# Tuning a helical minibinder against a sensor histidine kinase

The target is a PAS/PAC sensor hybrid histidine kinase from the Parcubacteria group, possibly just one domain of it.

Target sequence: MTDTKKHTVLVVEDEMATALAMGSALEQEGYEVLRAADGEEGLRVALEKHPEVLLVDLKLPKMSGMDMIHALREDAWGKTARVVILTNVSDMGSLQAAMMNDTFYYLIKSDSSVADVIRAVATQLAPSA

Starting binder, 94 residues: STLQEHMARLRELEEAFESDEELQEFLQEIRDAVEDMRGMEAEERNEKMKELFSTLFDLAKEHEDNPYIEELKEQIVRIFVRFQQEVWEEDAAQ

Backbone model:
């Protein structure tokens, strides 16, 4: 017996309205959505559930998004986990730090619709040519 | 918003800095880099973007009294972010 598994997306975002909007849109697209409201919870859920795509806000309580990603990259599975960075354009220091560490797909939250979030996730899941 | 739309907004903002030759030279460097980086390998492209971003922060400190400097910083960030998105999207489509 073979099963077709839904793609799992973890949304790590402390602002409830934003998290609900993104999560609901992704669920409508057929994704299984996991949610965390801070970096410590995000890291724990990611390492436990191995979501195929993570949407990670850079500014999070308890553990910043970049600290979460750094800790994630220390794990064997997490080393290649697919991350979309959520940021505000006004948060230049955090953005500069992210760009110095790795090449990520970025979304500027104020400039992005839920359709843009869906496209970012689909881009991460696209098979290589 | 497309990369070309963000570049157009940058040109509108450049008038606020037209008497600053160092800034105008940097803005030209940004425009040239957007075209040139598509031909670079990912590692070289990342290093170029880091260099440009660092220069942006230094120049912004030098011009912190200009009322348009924060808008300029934000617009350049939008250009870099959109450029990265387009690179990822092009790779995914192949």
């Amino acid at each position: 017996m073979t099963d077709t598994k839904k793609h799992t997306v973890l949304v790590v975002e402390d602002e409830m309205a934003t998290a609900l909007a993104m999560g609901s849109a992704l669920e409508q697209e057929g994704y299984e959505v996991l949610r965390a409201a801070d970096g410590e919870e995000g890291l724990r859920v990611a390492l436990e559930k191995h979501p195929e795509v993570l949407l990670v806000d850079l500014k999070l309580p308890k553990m910043s998004g970049m600290d979460m990603i750094h800790a994630l990259r220390e794990d064997a599975w997490g080393k290649t986990a697919r991350v979309v960075i959520l940021t505000n354009v006004s948060d230049m220091g955090s953005l500069q730090a992210a760009m110095m560490n790795d090449t990520f797909y970025y979304l500027i939250k104020s400039d992005s619709s839920v359709a843009d979030v869906i496209r970012a996730v689909a881009t991460q899941l696209a098979p290589s040519a | 918003s497309t990369l070309q739309e963000h570049m157009a907004r940058l040109r509108e903002l450049e008038e606020a800095f037209e008497s600053d030759e160092e800034l105008q030279e940097f803005l030209q460097e940004i425009r040239d880099a957007v075209e040139d980086m598509r031909g670079m390998e990912a590692e070289e492209r990342n290093e170029k973007m880091k260099e440009l971003f660092s220069t942006l922060f230094d120049l912004a400190k030098e011009h912190e009294d200009n009322p348009y400097i924060e808008e300029l910083k934000e617009q350049i960030v939008r250009i870099f972010v959109r450029f990265q998105q387009e690179v990822w999207e092009e790779d995914a489509a192949q």

The binder docks through helices 3 and 4. Its Phe53, Phe57 and Val77 cover the target helix bearing Met92, Leu95 and Gln96. Further along helix 4, Val81, Gln85 and Trp88 follow the target from Ile108 back to Phe104, while Arg78 and Glu89 form salt bridges with target Asp111 and Arg119.

All structures and binding effects here are computed, and none has been tested experimentally. Each round is compared with the reference, the best design so far.

## Round 1: Q84N

Binder Gln84, on helix 4, only grazes target Thr103 and Phe104. Shortening it is predicted to stabilize the complex, and Q84N is kept. Asn84 hydrogen-bonds to the Phe104 backbone and rests against Tyr106, suggesting that the shorter amide suits the spacing.

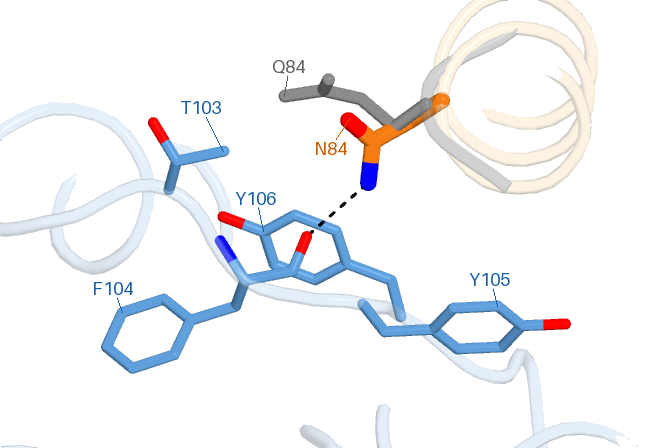
Q84N beside target Phe104 and Tyr106, with the old side chain gray, the new one orange and target residues blue. Here and below, any dashes link polar atoms that lie close in one sampled model; the description keeps to bonds found in a majority of the models.

## Round 2: I30V+K73T

Binder Ile30, on helix 2, has no lasting target contact, while Lys73 on helix 4 touches target Met92. Predicted affinity rises, and both substitutions join the reference. Val30 stays off the interface and Thr73 retains Met92, although Asn84's backbone hydrogen bond drops out. A compact, uncharged neighbor may suit methionine, but this pairing cannot assign credit.

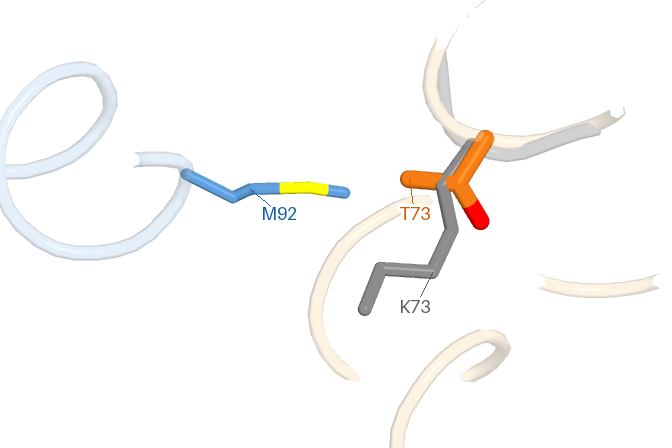
K73T next to target Met92.

## Round 3: G39N+S54N

Binder Gly39 lies in a loop off the interface, and Ser54 on helix 3 brushes target Gln96. The pair is predicted to destabilize the complex greatly and is dropped. Asn54 gains a hydrogen bond to Gln96, while Asn39 makes no steady contact. That gain does not explain the result; the loop may need glycine's flexibility.

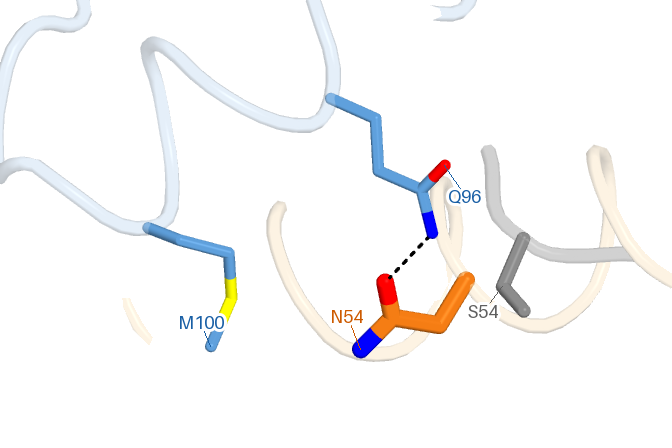
S54N near target Gln96 and Met100.

## Round 4: T55F+A60V

Neither Thr55 nor Ala60, both on binder helix 3, holds a steady target contact. Predicted affinity falls, so the reference stands. The larger side chains gain no partners, and binder Trp88 loses its hydrogen bond to the target's Phe104 backbone. Added bulk may shift the helices.

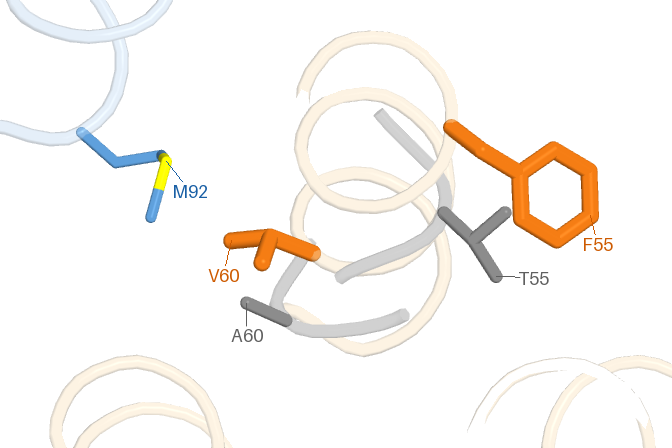
T55F and A60V, with target Met92.

## Round 5: R78Q

Binder Arg78, on helix 4, lies against target Val89 and Ile108 and forms a salt bridge with Asp111. With glutamine, predicted affinity falls sharply, and arginine stays. Gln78 only skims Ser90, Ile108 and Asp111. This site probably needs arginine's reach and positive charge.

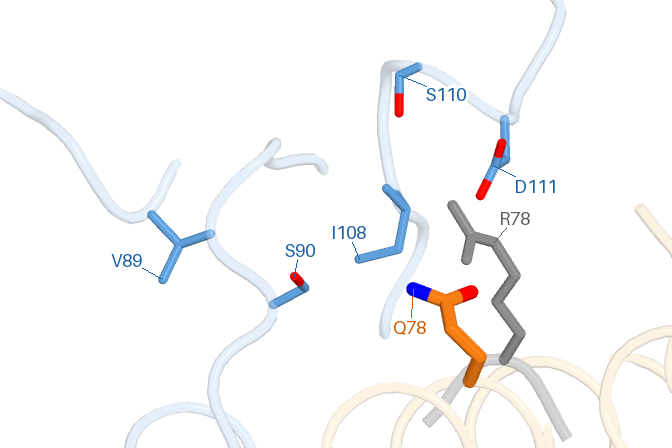
R78Q among target Val89, Ile108 and Asp111.

## Round 6: M40L

Met40 occupies a binder loop without lasting target contact. Predicted affinity is essentially unchanged, and the substitution is not adopted. Leu40 also stays clear of the target, as fits a conservative swap outside the interface.

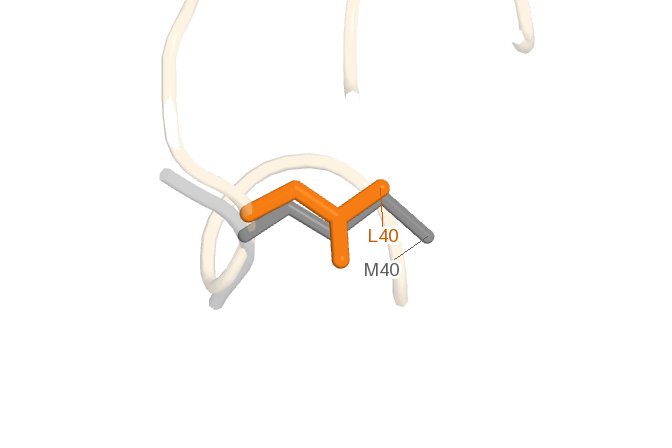
M40L, with no target residue close enough to draw.

## Round 7: K50V+V81F

Binder Lys50, on helix 3, leans on target Met99 and Met100, while Val81 on helix 4 meets Tyr106 and Ile108. Together, the substitutions are predicted to destabilize the complex severely and are discarded. Val50 keeps both methionines, and Phe81 additionally reaches Thr87 and Leu95, but binder Phe53 loses Leu95. The new ring may crowd its neighbors, though losing lysine could also matter.

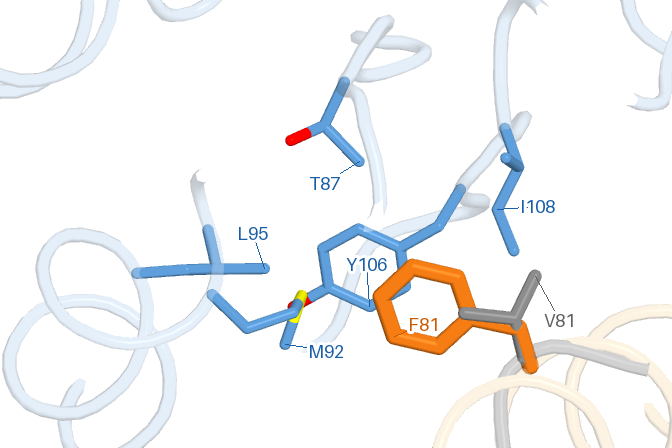
V81F amid target Thr87, Leu95, Tyr106 and Ile108.

## Round 8: D20K

Asp20, on binder helix 2, has no steady partner on the target. Reversing its charge raises predicted affinity, and D20K enters the reference. Lys20 makes no steady contact either, but binder Lys50 gains a salt bridge to target Asp102, and both it and Asn46 meet Phe104. Those shifts also accompanied round 4's decline, so the contacts leave this gain unexplained.

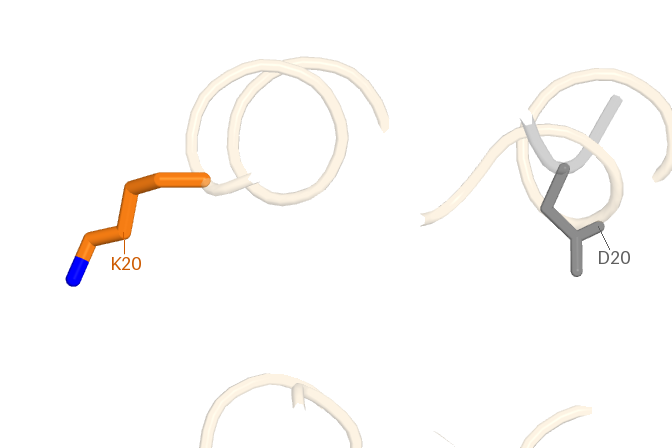
D20K with the old binder overlaid on the new pose and no target residue near enough to show.

## Round 9: I76L+E89Y

On binder helix 4, Ile76 touches target Met92, while Glu89 hydrogen-bonds to Tyr105 and pairs with Arg119. Predicted affinity falls steeply, and neither substitution is kept. Leu76 lets go of Met92, and Tyr89 lies against Arg119 without either polar link. Both ends of the interface give something up, so either could be responsible.

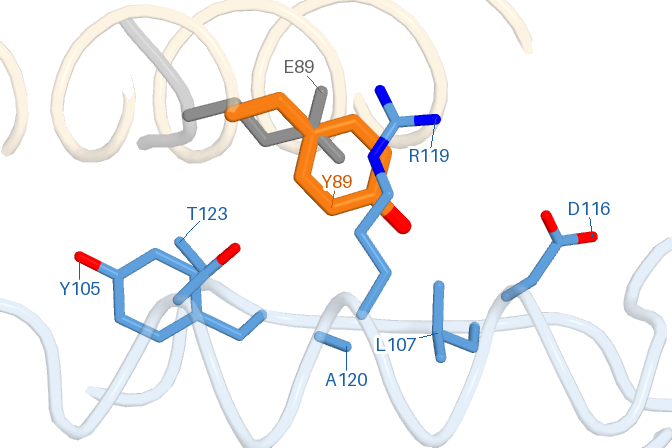
E89Y near target Tyr105 and Arg119.

## Round 10: K50E+E89Q

Binder Lys50 and Glu89 form salt bridges with target Asp102 and Arg119, respectively. This combination is predicted to destabilize the complex and is set aside. Glu50 retains Met99 and Met100 but loses Asp102 and Phe104, while Gln89 makes only glancing contacts. Lost charge pairing is the likely cost, though its division between the sites is unknown.

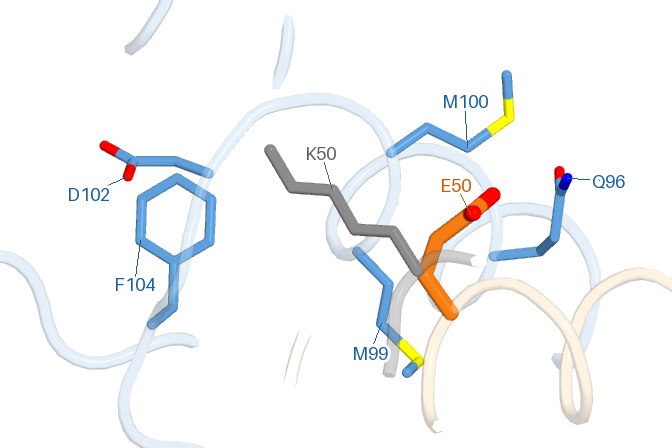
K50E beside target Met99, Met100, Asp102 and Phe104.

## Round 11: F53L+A60S

Binder Phe53 spans target Met92, Leu95, Gln96 and Met99, while Ala60 just reaches Met92. A large fall in predicted affinity leaves the reference in place. Leu53 holds only Leu95, and Ser60 remains peripheral. Leucine probably covers this mostly hydrophobic surface less well, although serine may contribute.

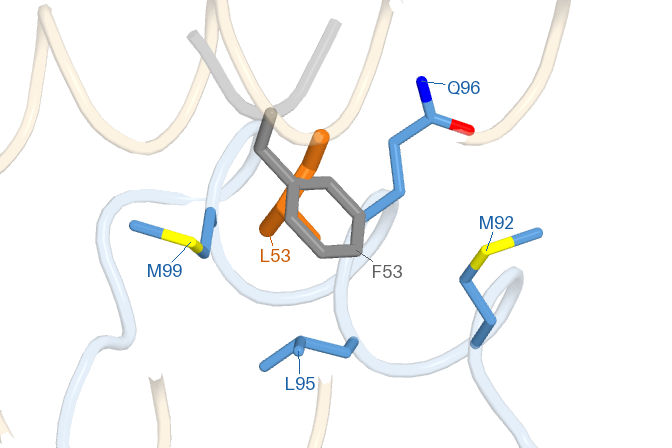
F53L facing target Met92, Leu95, Gln96 and Met99.

## Round 12: F53L+R78P

Here the substitution at binder Phe53, which covers the target helix, is paired with one at Arg78, which contacts target Ile108 and Asp111. The pair is predicted to destabilize the complex strongly and is rejected. Leu53 misses Met92, and Pro78 has no lasting target contact. Besides removing the salt bridge, proline may distort helix 4.

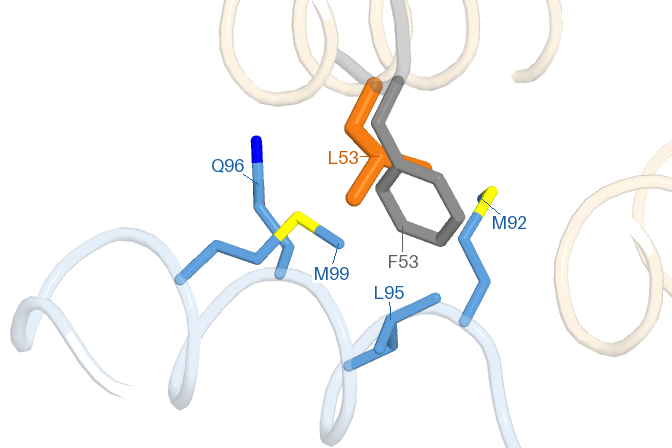
F53L against target Leu95, Gln96 and Met99, with Met92 also drawn.

## Round 13: N84V

In the current reference, binder Asn84 touches target Phe104 and hydrogen-bonds to its backbone. Valine brings a marked fall in predicted affinity, so asparagine remains. Val84 meets Tyr105 instead, and its side chain cannot hydrogen-bond. Together with round 1, this suggests that both polarity and length matter.

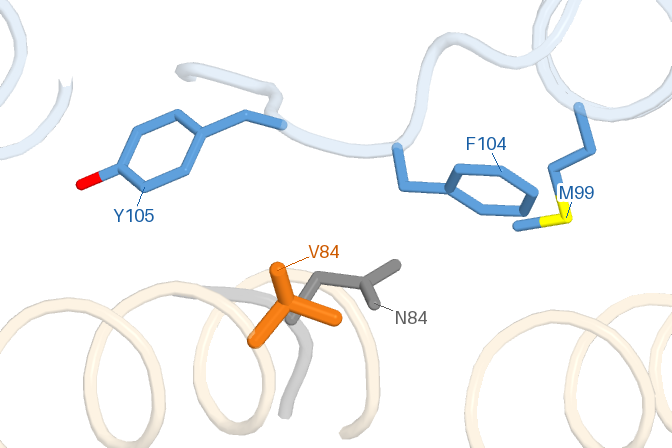
N84V near target Phe104 and Tyr105.

## Round 14: T73M

Binder Thr73 sits against target Met92. Methionine here is predicted to destabilize the complex substantially and is not retained. Met73 still touches Met92, but binder Ile76 loses that contact and Val77 loses target Ser90. The longer side chain may disrupt the surrounding fit.

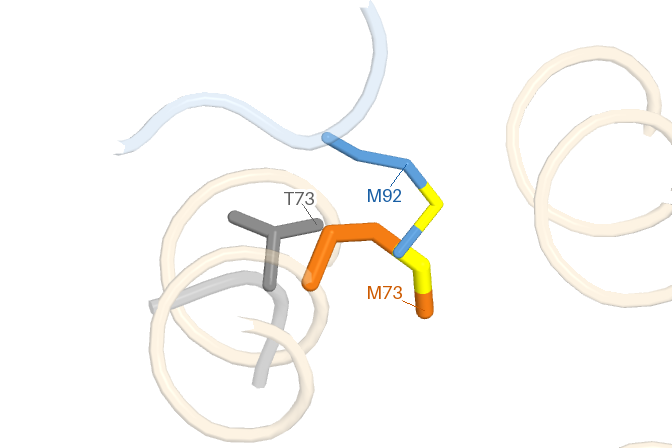
T73M alongside target Met92.

## Round 15: F57M

Binder Phe57, on helix 3, covers target Met92, Gly93 and Gln96. Predicted affinity falls, and the reference keeps phenylalanine. Met57 preserves Met92 and Gln96 but misses Gly93. A flat ring probably fits better over the backbone that glycine leaves exposed.

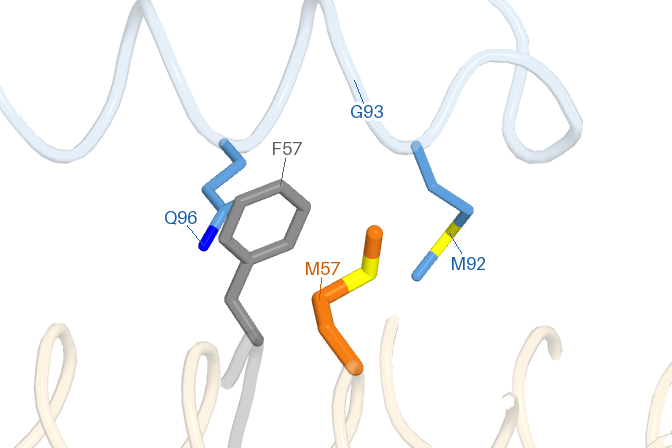
F57M over target Met92, Gly93 and Gln96.

## Round 16: F53I+E89I

Binder Phe53 lies across the target helix from Met92 to Met99, and Glu89 links to Tyr105 and Arg119. With isoleucine at both, predicted affinity falls a long way, and the pair is dropped. Ile53 loses Met92, while Ile89 touches Arg119 without the hydrogen bond or salt bridge. Both losses echo earlier rounds and may contribute.

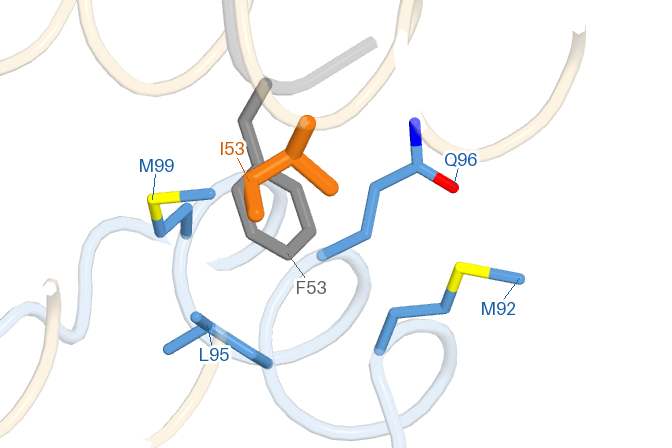
F53I beside target Met92, Leu95, Gln96 and Met99.

## Round 17: T73K

This substitution restores the starting lysine in place of binder Thr73, next to target Met92. It is predicted to destabilize the complex greatly, so threonine stays. Lys73 keeps Met92, but binder Lys50 loses target Asp102 and Phe104. Since methionine also fared poorly, length seems a likelier problem than charge alone. The reversal also suggests that K73T contributed to round 2's gain.

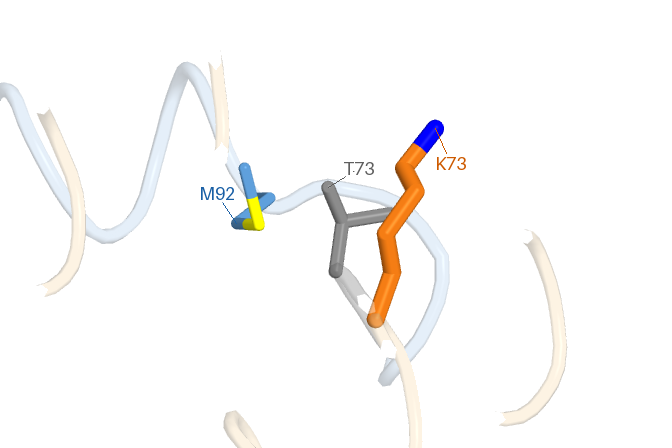
T73K against target Met92.

## The resulting design

The best design is the reference from round 8, carrying D20K+I30V+K73T+Q84N. Its predicted affinity is far above that of the start, and its interface is modeled with confidence.

Final sequence: STLQEHMARLRELEEAFESKEELQEFLQEVRDAVEDMRGMEAEERNEKMKELFSTLFDLAKEHEDNPYIEELTEQIVRIFVRFNQEVWEEDAAQ

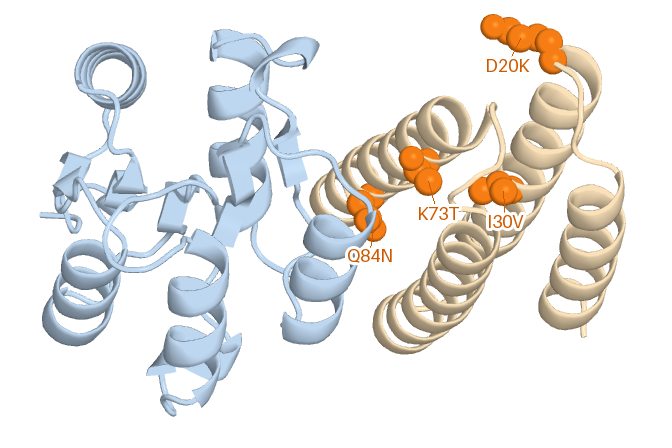
The final complex, with the target pale blue, the binder pale orange and side chains that differ from the start as orange spheres.

## What this target wants from a binder

Over the target helix from Met92 to Met99, the predictions favor aromatic rings at binder positions 53 and 57, supported by Ile76, Val77 and Val81. They favor compact threonine at 73 beside target Met92, and asparagine at 84 by the Phe104 backbone. Binder Gln85 and Trp88 also engage the target's Phe104 to Tyr106 stretch, but were never varied.

Around this core, the predictions favor complementary charges: binder Arg78 with target Asp111, Glu89 with Arg119, and Lys50 with Asp102. The case for Arg78 is clearest, because positions 50, 53, 76, 81 and 89 changed only alongside other substitutions. Lys20 is favored too, for reasons the contacts do not reveal.

The predictions argue against long side chains at 73, valine at 84, trading the aromatic rings for aliphatic chains, and removing the paired charges. An added contact is not enough by itself, since designs with a new hydrogen bond at 54 or a larger residue at 81 both fell sharply in predicted affinity.